# A nanobody against a putative bacterial toxin

The nanobody covered a mixed surface on its target, a putative bacterial toxin: a helical stretch with charged and polar side chains, neighbouring strands and loops, and a patch of aromatic rings.

Target sequence: MCSQDEARGIISQLSESIAALFPQEQPDVILFGSYARNDAEDGSGVDVLYLIDAPRQAIAEKNWQIGGAAADLLMEHGVVVSPIVENRAYFHRNAETLPFFRNIRREGVRVSA

Starting nanobody: QVQLVESGGGLVQPGGSLRLSCVDSRSIDDYYFMNWYRQAPGKERELVAALYHDGDTSYADSVKGRFTISRDNAKNTVYLQMRDLKPEDTAVYYCNLVEVFSTDGNPWGQGTQVTVSS

The two are predicted to dock like this:
């Protein structure tokens, strides 16, 4: 595991990579999971949600590169990073209905992009 | 140790069909995305199909109407049904299953070769 300051640094690097993949997007960046709850343990991943305006197919076309960015950060920092990129409107439309989105809305912490 | 195992590839004639399988020891209900990618020699890896946790799907334009992604939760298996195969579909096909709360970086499988040739 890593400190909150280290997690924020990792998120900043990840956000640079996401911006390169989606250059005209202004992502909302949300930390969730154990680091957002401040109860991370050894083996915990840094769980980050990026909300952008691109449609789901455009996001899916780049999931390979998103995974590559996370793998690079794991190799550099020794911390598992779990990015999810999702369509902003879809997330907000389903935030009360889908359990996964409800959990993020309950515990997620907005992070500077 | 978690391992993704792709299978079902092989040599097939143009117009033929194959069904690829991706098996993981973890429950697929824990995944956010289930994806198939492919990579031909000298080319970049490209998305073929994606299946989301909510049942939504996405397909590359080159395979729409010919390929179908699906899952069988009882078997912890994701499938790619390929029909009307063309030489351009020749590639190594990779499965990628992305967890929400990953502890292992969402590993790739080894891939399965599909060759479409007379």
């Amino acid at each position: 595991m890593c400190s909150q300051d280290e997690a924020r640094g990792i998120i900043s690097q990840l956000s640079e990579s996401i911006a390169a993949l989606f250059p005209q997007e202004q992502p909302d960046v949300i930390l969730f999971g154990s680091y957002a709850r401040n109860d991370a343990e050894d083996g915990s991943g840094v769980d980050v949600l990026y909300l952008i305006d691109a449609p789901r197919q455009a996001i899916a076309e780049k999931n390979w590169q998103i995974g590559g960015a996370a793998a690079d950060l794991l190799m550099e920092h020794g911390v598992v990073v779990s990015p999810i990129v999702e369509n902003r409107a879809y997330f907000h439309r389903n935030a009360e209905t889908l359990p996964f989105f409800r959990n993020i809305r309950r515990e997620g912490v907005r992070v500077s992009a | 140790q978690v391992q993704l195992v792709e299978s079902g590839g092989g040599l097939v004639q143009p117009g033929g069909s194959l069904r690829l399988s991706c098996v993981d020891s973890r429950s697929i209900d824990d995944y956010y995305f289930m994806n198939w990618y492919r990579q031909a020699p000298g080319k970049e890896r490209e998305l073929v199909a994606a299946l989301y946790h909510d049942g939504d799907t996405s397909y590359a334009d080159s395979v729409k109407g010919r390929f179908t992604i699906s899952r069988d939760n009882a078997k912890n298996t994701v499938y790619l049904q390929m029909r009307d195969l063309k030489p351009e579909d020749t590639a190594v096909y990779y499965c990628n299953l992305v967890e929400v709360f990953s502890t292992d970086g969402n590993p790739w499988g080894q891939g399965t070769q599909v060759t479409v040739s007379s």

Every structure and outcome here is a computed prediction, and none was measured in a laboratory. Residues are numbered sequentially along each chain, not by an antibody scheme. Each variant was made from the best design so far, the template, and compared with it.

## 1. Asp54 to Ser

The binder's Asp54, in CDR2, formed a salt bridge with target Arg56 and a hydrogen bond with target Tyr90. Serine was expected to reduce affinity sharply. No reliable binding mode emerged, perhaps because a short, neutral side chain could not replace those polar links.

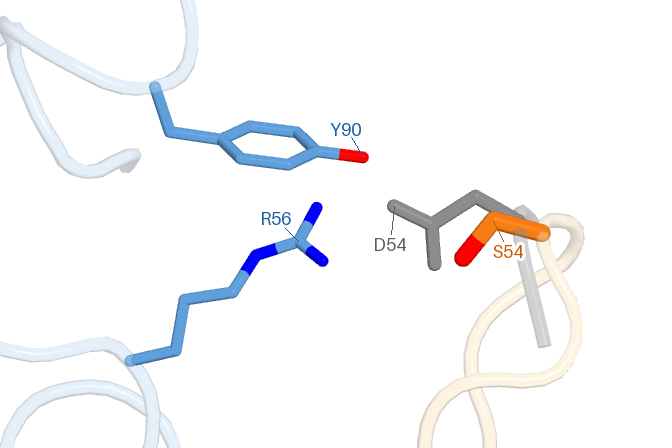
Asp54 to Ser, overlaid on the template's pose near target Arg56 and Tyr90, with the old side chain gray, the new one orange and target residues blue. Here and below, any dashes link polar atoms that lie close in one sampled model; a bond that most other predictions lack is treated as absent in the text.

## 2. Asp104 to Thr

In CDR3, Asp104 only grazed target Val80. The substitution was expected to enhance affinity, and this variant became the template. Threonine grazed the same valine, while binder Phe101 gained contact with target Phe100. Removing a charge near a nonpolar residue may have helped the loop settle.

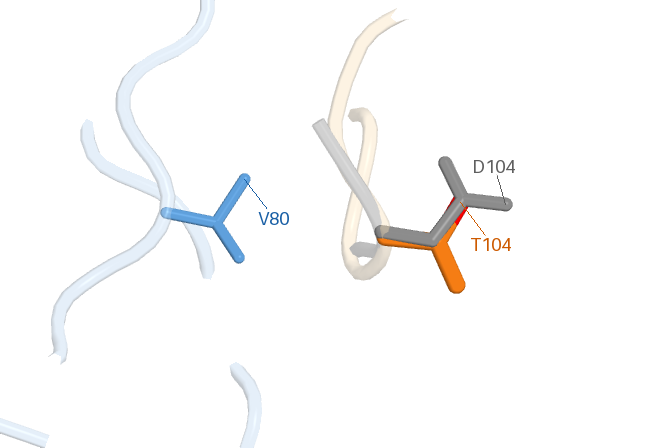
Asp104 to Thr beside target Val80.

## 3. Tyr52 to Leu, Tyr59 to Phe and Gly105 to Ser

Binder Tyr52 lay against target Arg56 and hydrogen-bonded to its backbone. Tyr59 bonded through its own backbone to target Gln57, and Gly105 brushed target Val80. Together, the substitutions were expected to reduce affinity greatly. The complex could not be modelled with confidence, and the blame could not be apportioned.

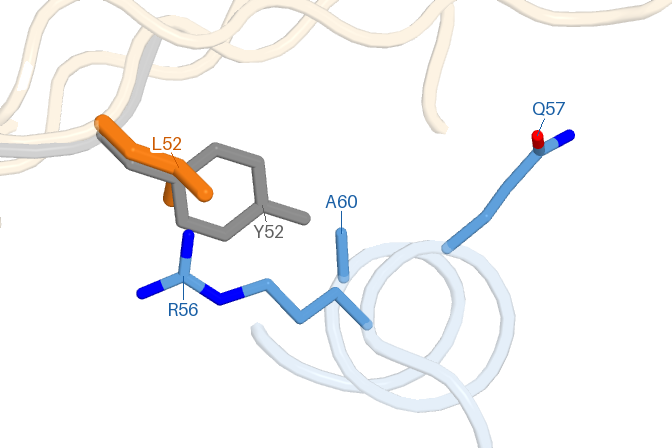
Tyr52 to Leu, overlaid on the template's pose near target Arg56, Gln57 and Ala60.

## 4. Asp54 to Glu

This substitution lengthened the acid that linked the binder to target Arg56 and Tyr90. A large reduction in affinity was expected. The variant found no dependable pose, suggesting that keeping the charge was not enough in this template.

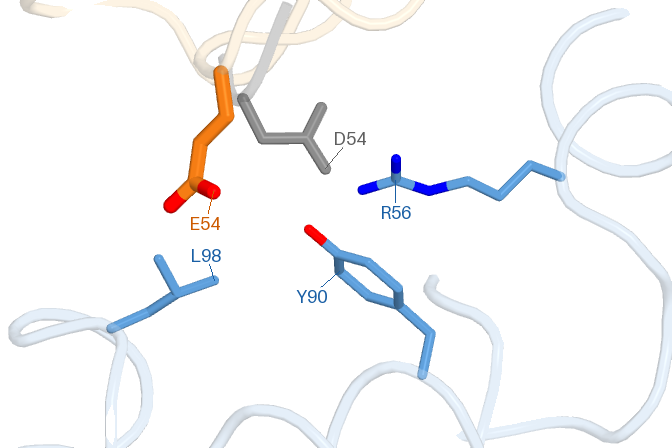
Asp54 to Glu, overlaid on the template's pose near target Arg56, Tyr90 and Leu98.

## 5. Glu99 to Asp

Glu99, in CDR3, had no consistent contact with the target. Shortening it was expected to reduce affinity. Aspartate brushed target Ser82, and CDR2 gained contacts with target Leu98 and Phe100. However, binder Phe101 left target Phe100, and binder Ser102 lost its backbone hydrogen bond to Ser82, so the cost may have come from a disturbed CDR3.

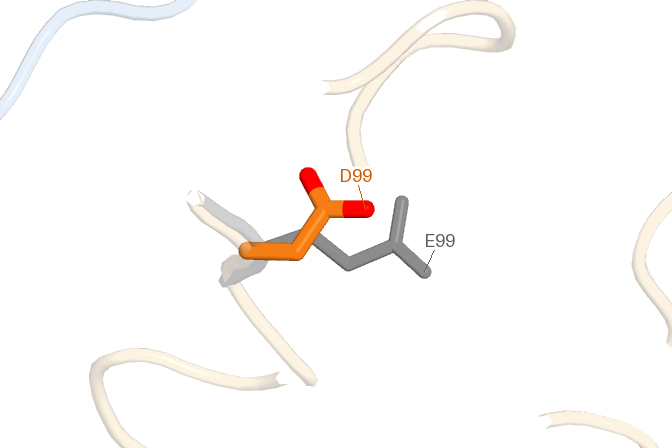
Glu99 to Asp, with no target residue close enough to be drawn.

## 6. Val98 to Leu, Ser102 to Thr and Thr103 to Met

Binder Val98 lightly touched target Pro83 and Ile84, Ser102 made a backbone hydrogen bond to target Ser82, and Thr103 skimmed target Gly43 and Val80. Enlarging all three was expected to reduce affinity severely. No credible complex formed; crowding was possible, but no single cause was isolated.

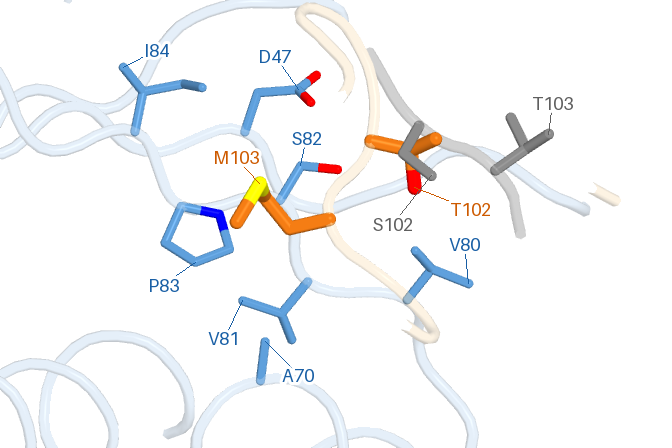
Thr103 to Met and Ser102 to Thr, overlaid on the template's pose near target Val80, Ser82 and Pro83.

## 7. Phe101 to Ile

The binder's Phe101 rested against target Phe32, Gly33, Asp47 and Phe100. With isoleucine, reduced affinity was expected. Only a faint contact with Asp47 remained, probably because the shorter, branched side chain could not span the surface the ring had covered.

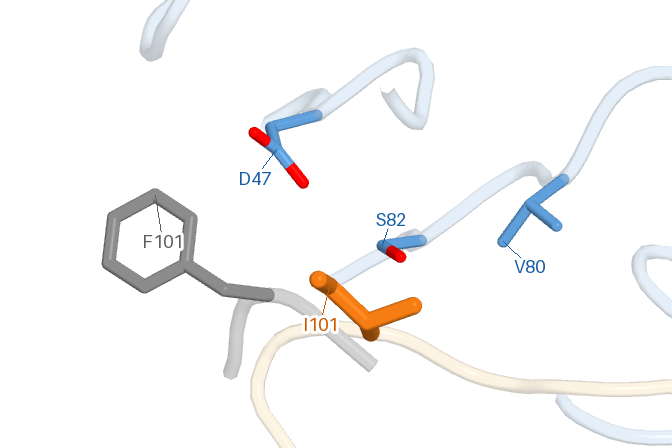
Phe101 to Ile near target Asp47, Val80 and Ser82, with the template overlaid on the new pose.

## 8. Tyr52 to Met, Asp54 to Tyr and Ser58 to Thr

Binder Tyr52 and Asp54 both held target Arg56, Asp54 also bonded to target Tyr90, and Ser58 sat against target Gln57. The combination was expected to reduce affinity drastically. Its placement was unresolved; removing both ring and acid from beside the arginine was a plausible cause.

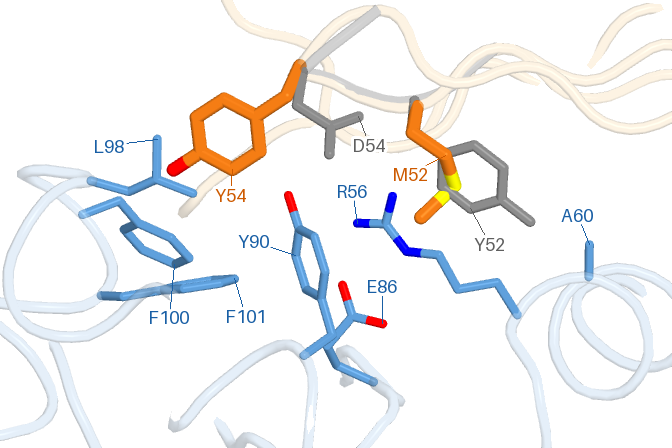
Asp54 to Tyr and Tyr52 to Met, overlaid on the template's pose near target Arg56, Ala60 and Tyr90.

## 9. Asn35 to Asp, Tyr52 to Trp and Asp54 to Glu

Asn35, in CDR1, just reached target Asn63, while binder Tyr52 engaged target Arg56, and Asp54 both Arg56 and Tyr90. This set was expected to enhance affinity, and all three substitutions entered the template.

Asp35 still just reached Asn63, Trp52 covered target Arg56 and Ala60, and Glu54 leaned on target Leu98. Since Glu54 alone had fared badly, one or both companions apparently accommodated it, though none could be credited individually.

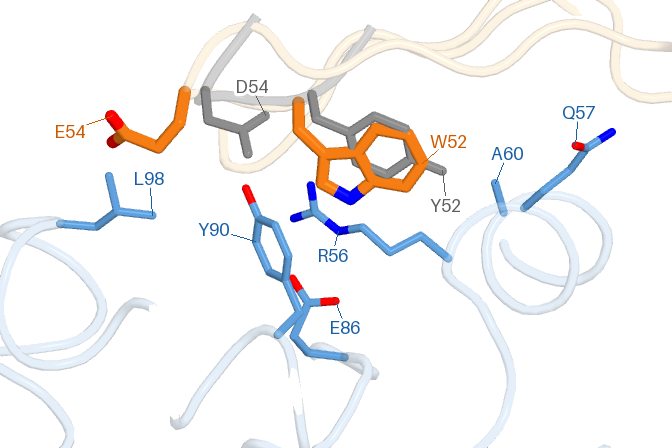
Tyr52 to Trp and Asp54 to Glu near target Arg56, Ala60, Tyr90 and Leu98.

## 10. Phe33 to Ser

In CDR1, Phe33 pressed against target Asn63. Enhanced affinity was expected with serine, which was carried forward. It hardly met Asn63, but binder Tyr37 gained a hydrogen bond to that residue's backbone, and binder Val98 moved against it. Removing the ring probably let these neighbours approach.

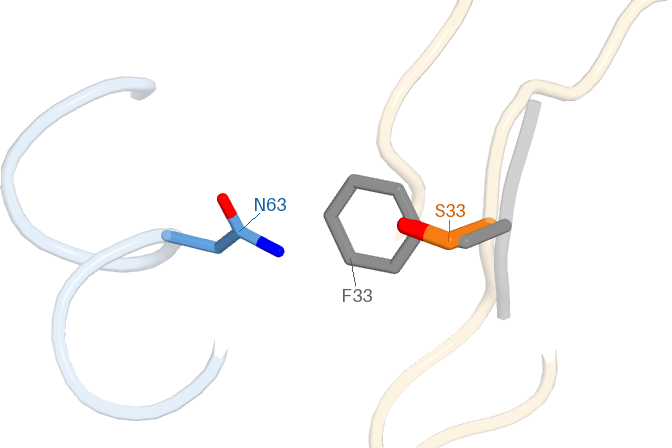
Phe33 to Ser beside target Asn63.

## 11. Tyr32 to Lys

Binder Tyr32 nestled among target Ile84, Phe100 and Phe101 and hydrogen-bonded to target Glu86. Lysine was expected to reduce affinity greatly. It bonded to the backbone of target Val85, the pose shifted, and framework Tyr37 and Arg45 lost their packing against target Trp64. A flexible, charged chain likely suited this nonpolar patch poorly.

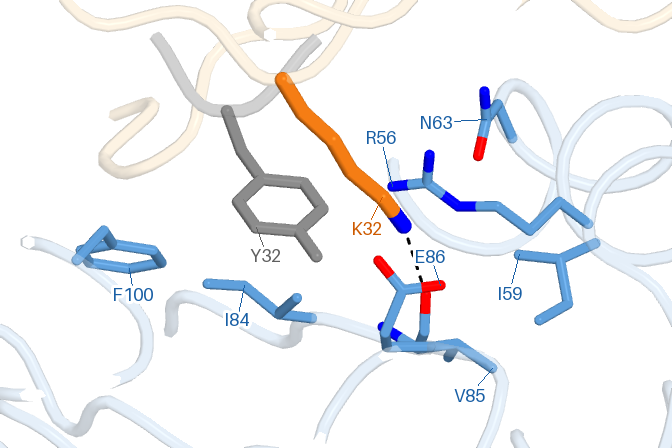
Tyr32 to Lys near target Ile84, Val85, Glu86 and Phe100.

## 12. Asp35 to Arg

In the current template, Asp35 hydrogen-bonded to target Asn63. A steep reduction in affinity was expected with arginine. It lay against target Ala60 in a shifted pose, and binder Tyr32 traded target Ile84, Phe100 and Phe101 for Tyr90. The site may have been too tight for so long a side chain.

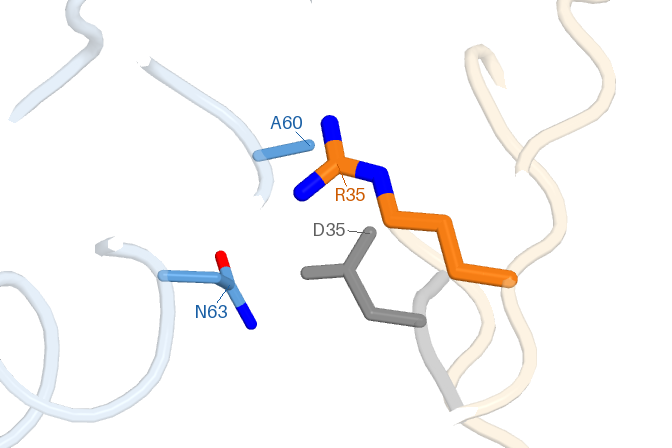
Asp35 to Arg near target Ala60 and Asn63.

## 13. Glu54 to Met, Val98 to Phe and Glu99 to Trp

Binder Glu54 by now formed a salt bridge with target Arg56, bonded to Tyr90, and rested on Tyr90 and Leu98. Binder Val98 contacted target Asn63, and Glu99 skimmed target Ser82 and Ile84. These substitutions were expected to reduce affinity markedly. No trustworthy pose remained, and the lost charges could not be separated from the added bulk.

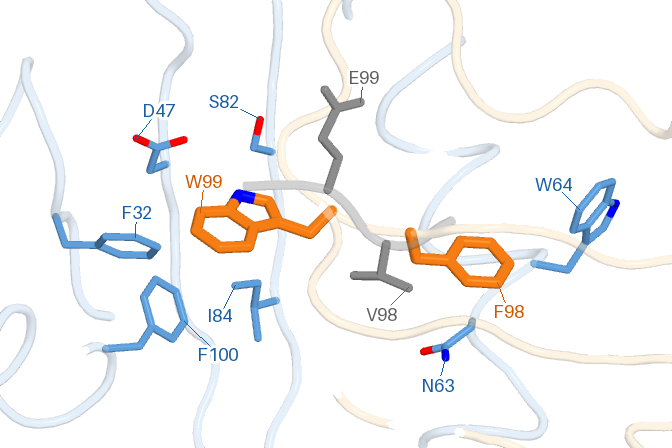
Val98 to Phe and Glu99 to Trp near target Asn63, Ser82 and Ile84.

## 14. Tyr32 to Leu

Binder Tyr32 combined a hydrogen bond to target Glu86 with packing against target Ile84, Phe100 and Phe101. The expected effect of leucine was a large reduction in affinity. It kept the packing but lost the bond, while binder Tyr37 loosened from target Asn63 and Trp64, and Trp52 from target Ala60. Nonpolar contact alone seemed insufficient to seat the binder.

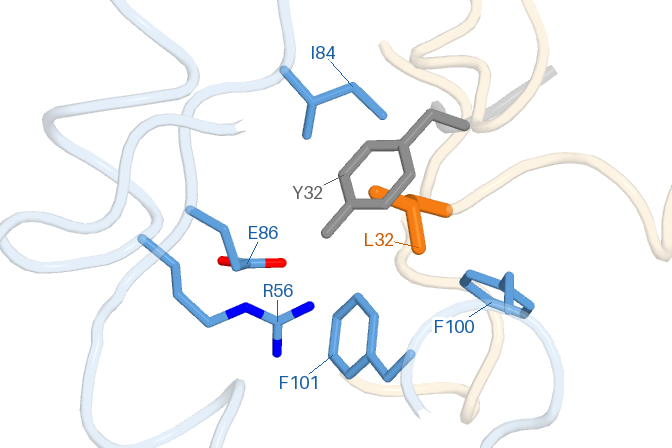
Tyr32 to Leu near target Ile84, Glu86, Phe100 and Phe101.

## 15. Asp35 to Tyr

An aromatic ring replaced the binder's small hydrogen-bonding partner for target Asn63. This was expected to reduce affinity sharply. No convincing binding mode was found, which, like the arginine result, suggested little room here.

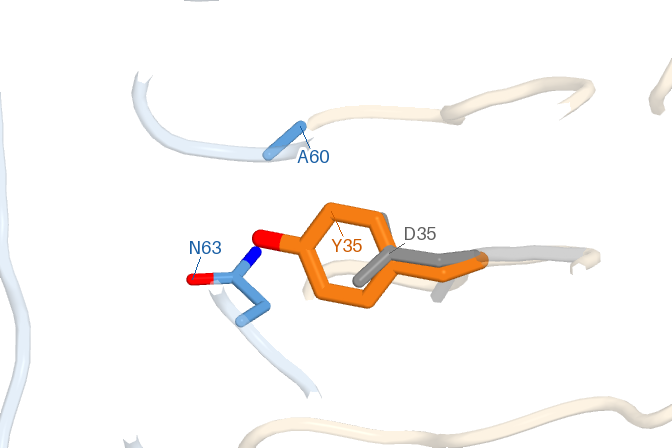
Asp35 to Tyr, overlaid on the template's pose near target Ala60 and Asn63.

## 16. Glu54 to Trp

Binder Glu54 tied together target Arg56, Tyr90 and Leu98. Tryptophan was expected to reduce affinity. It lay against target Leu98 and Phe101, and binder Asp56 took over the bond to Tyr90, while Ser58 lost its packing against target Gln57. The ring's contacts perhaps only partly offset the missing salt bridge.

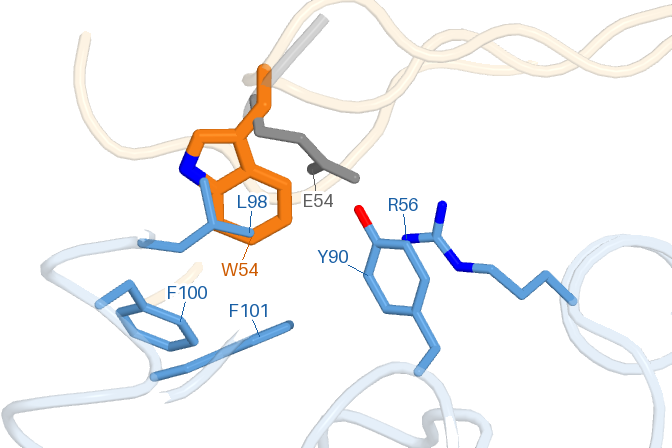
Glu54 to Trp near target Arg56, Tyr90, Leu98 and Phe101.

## 17. Glu54 to Leu

Leucine replaced the same acid beside target Arg56, Tyr90 and Leu98. Here the expected reduction in affinity was large. The binder could not be placed reliably, possibly because leucine offered neither glutamate's polar bonds nor tryptophan's broad surface.

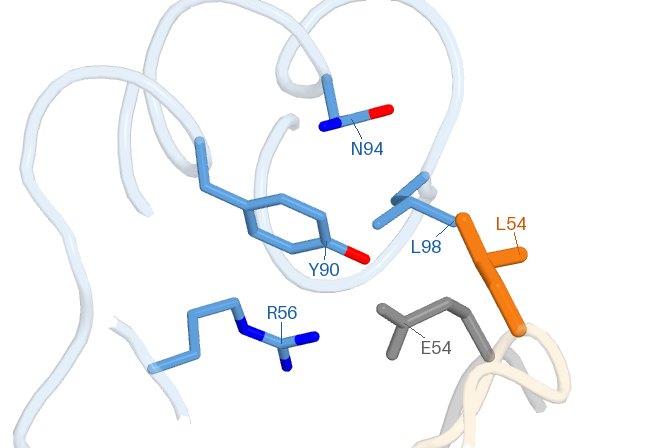
Glu54 to Leu near target Arg56, Tyr90, Asn94 and Leu98.

## What the predictions favored

The best design was variant 10, carrying Phe33 to Ser, Asn35 to Asp, Tyr52 to Trp, Asp54 to Glu and Asp104 to Thr. Its interface was confidently modelled, and its expected affinity was greatly enhanced over the start.

Final nanobody: QVQLVESGGGLVQPGGSLRLSCVDSRSIDDYYSMDWYRQAPGKERELVAALWHEGDTSYADSVKGRFTISRDNAKNTVYLQMRDLKPEDTAVYYCNLVEVFSTTGNPWGQGTQVTVSS

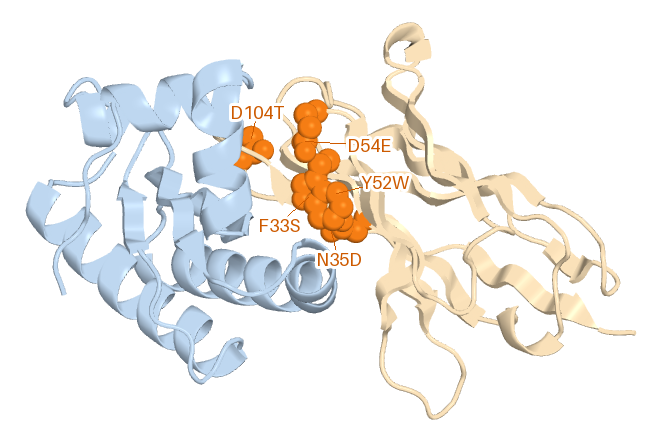
The final complex, with the target pale blue, the binder pale orange and side chains that differ from the start as orange spheres.

The predictions favored aromatic binder residues around target Phe100: tyrosine at 32, whose hydroxyl also reached target Glu86, and phenylalanine at 101. Target Arg56 was best met by a ring at binder position 52 and an acid at 54, supported by binder Asp56. Glutamate at 54 was favored only in designs that also carried Trp52 and Asp35.

Near target Asn63, small polar residues were preferred at binder positions 33 and 35, and neutral threonine outdid aspartate at 104. Framework Tyr37, Arg45, Leu47 and Trp108 covered the target helix from Ala60 to Trp64, though they were never varied. The predictions argued against bulk at binder position 35, losing the rings at 32 or 101, removing the acid at 54, and shortening Glu99.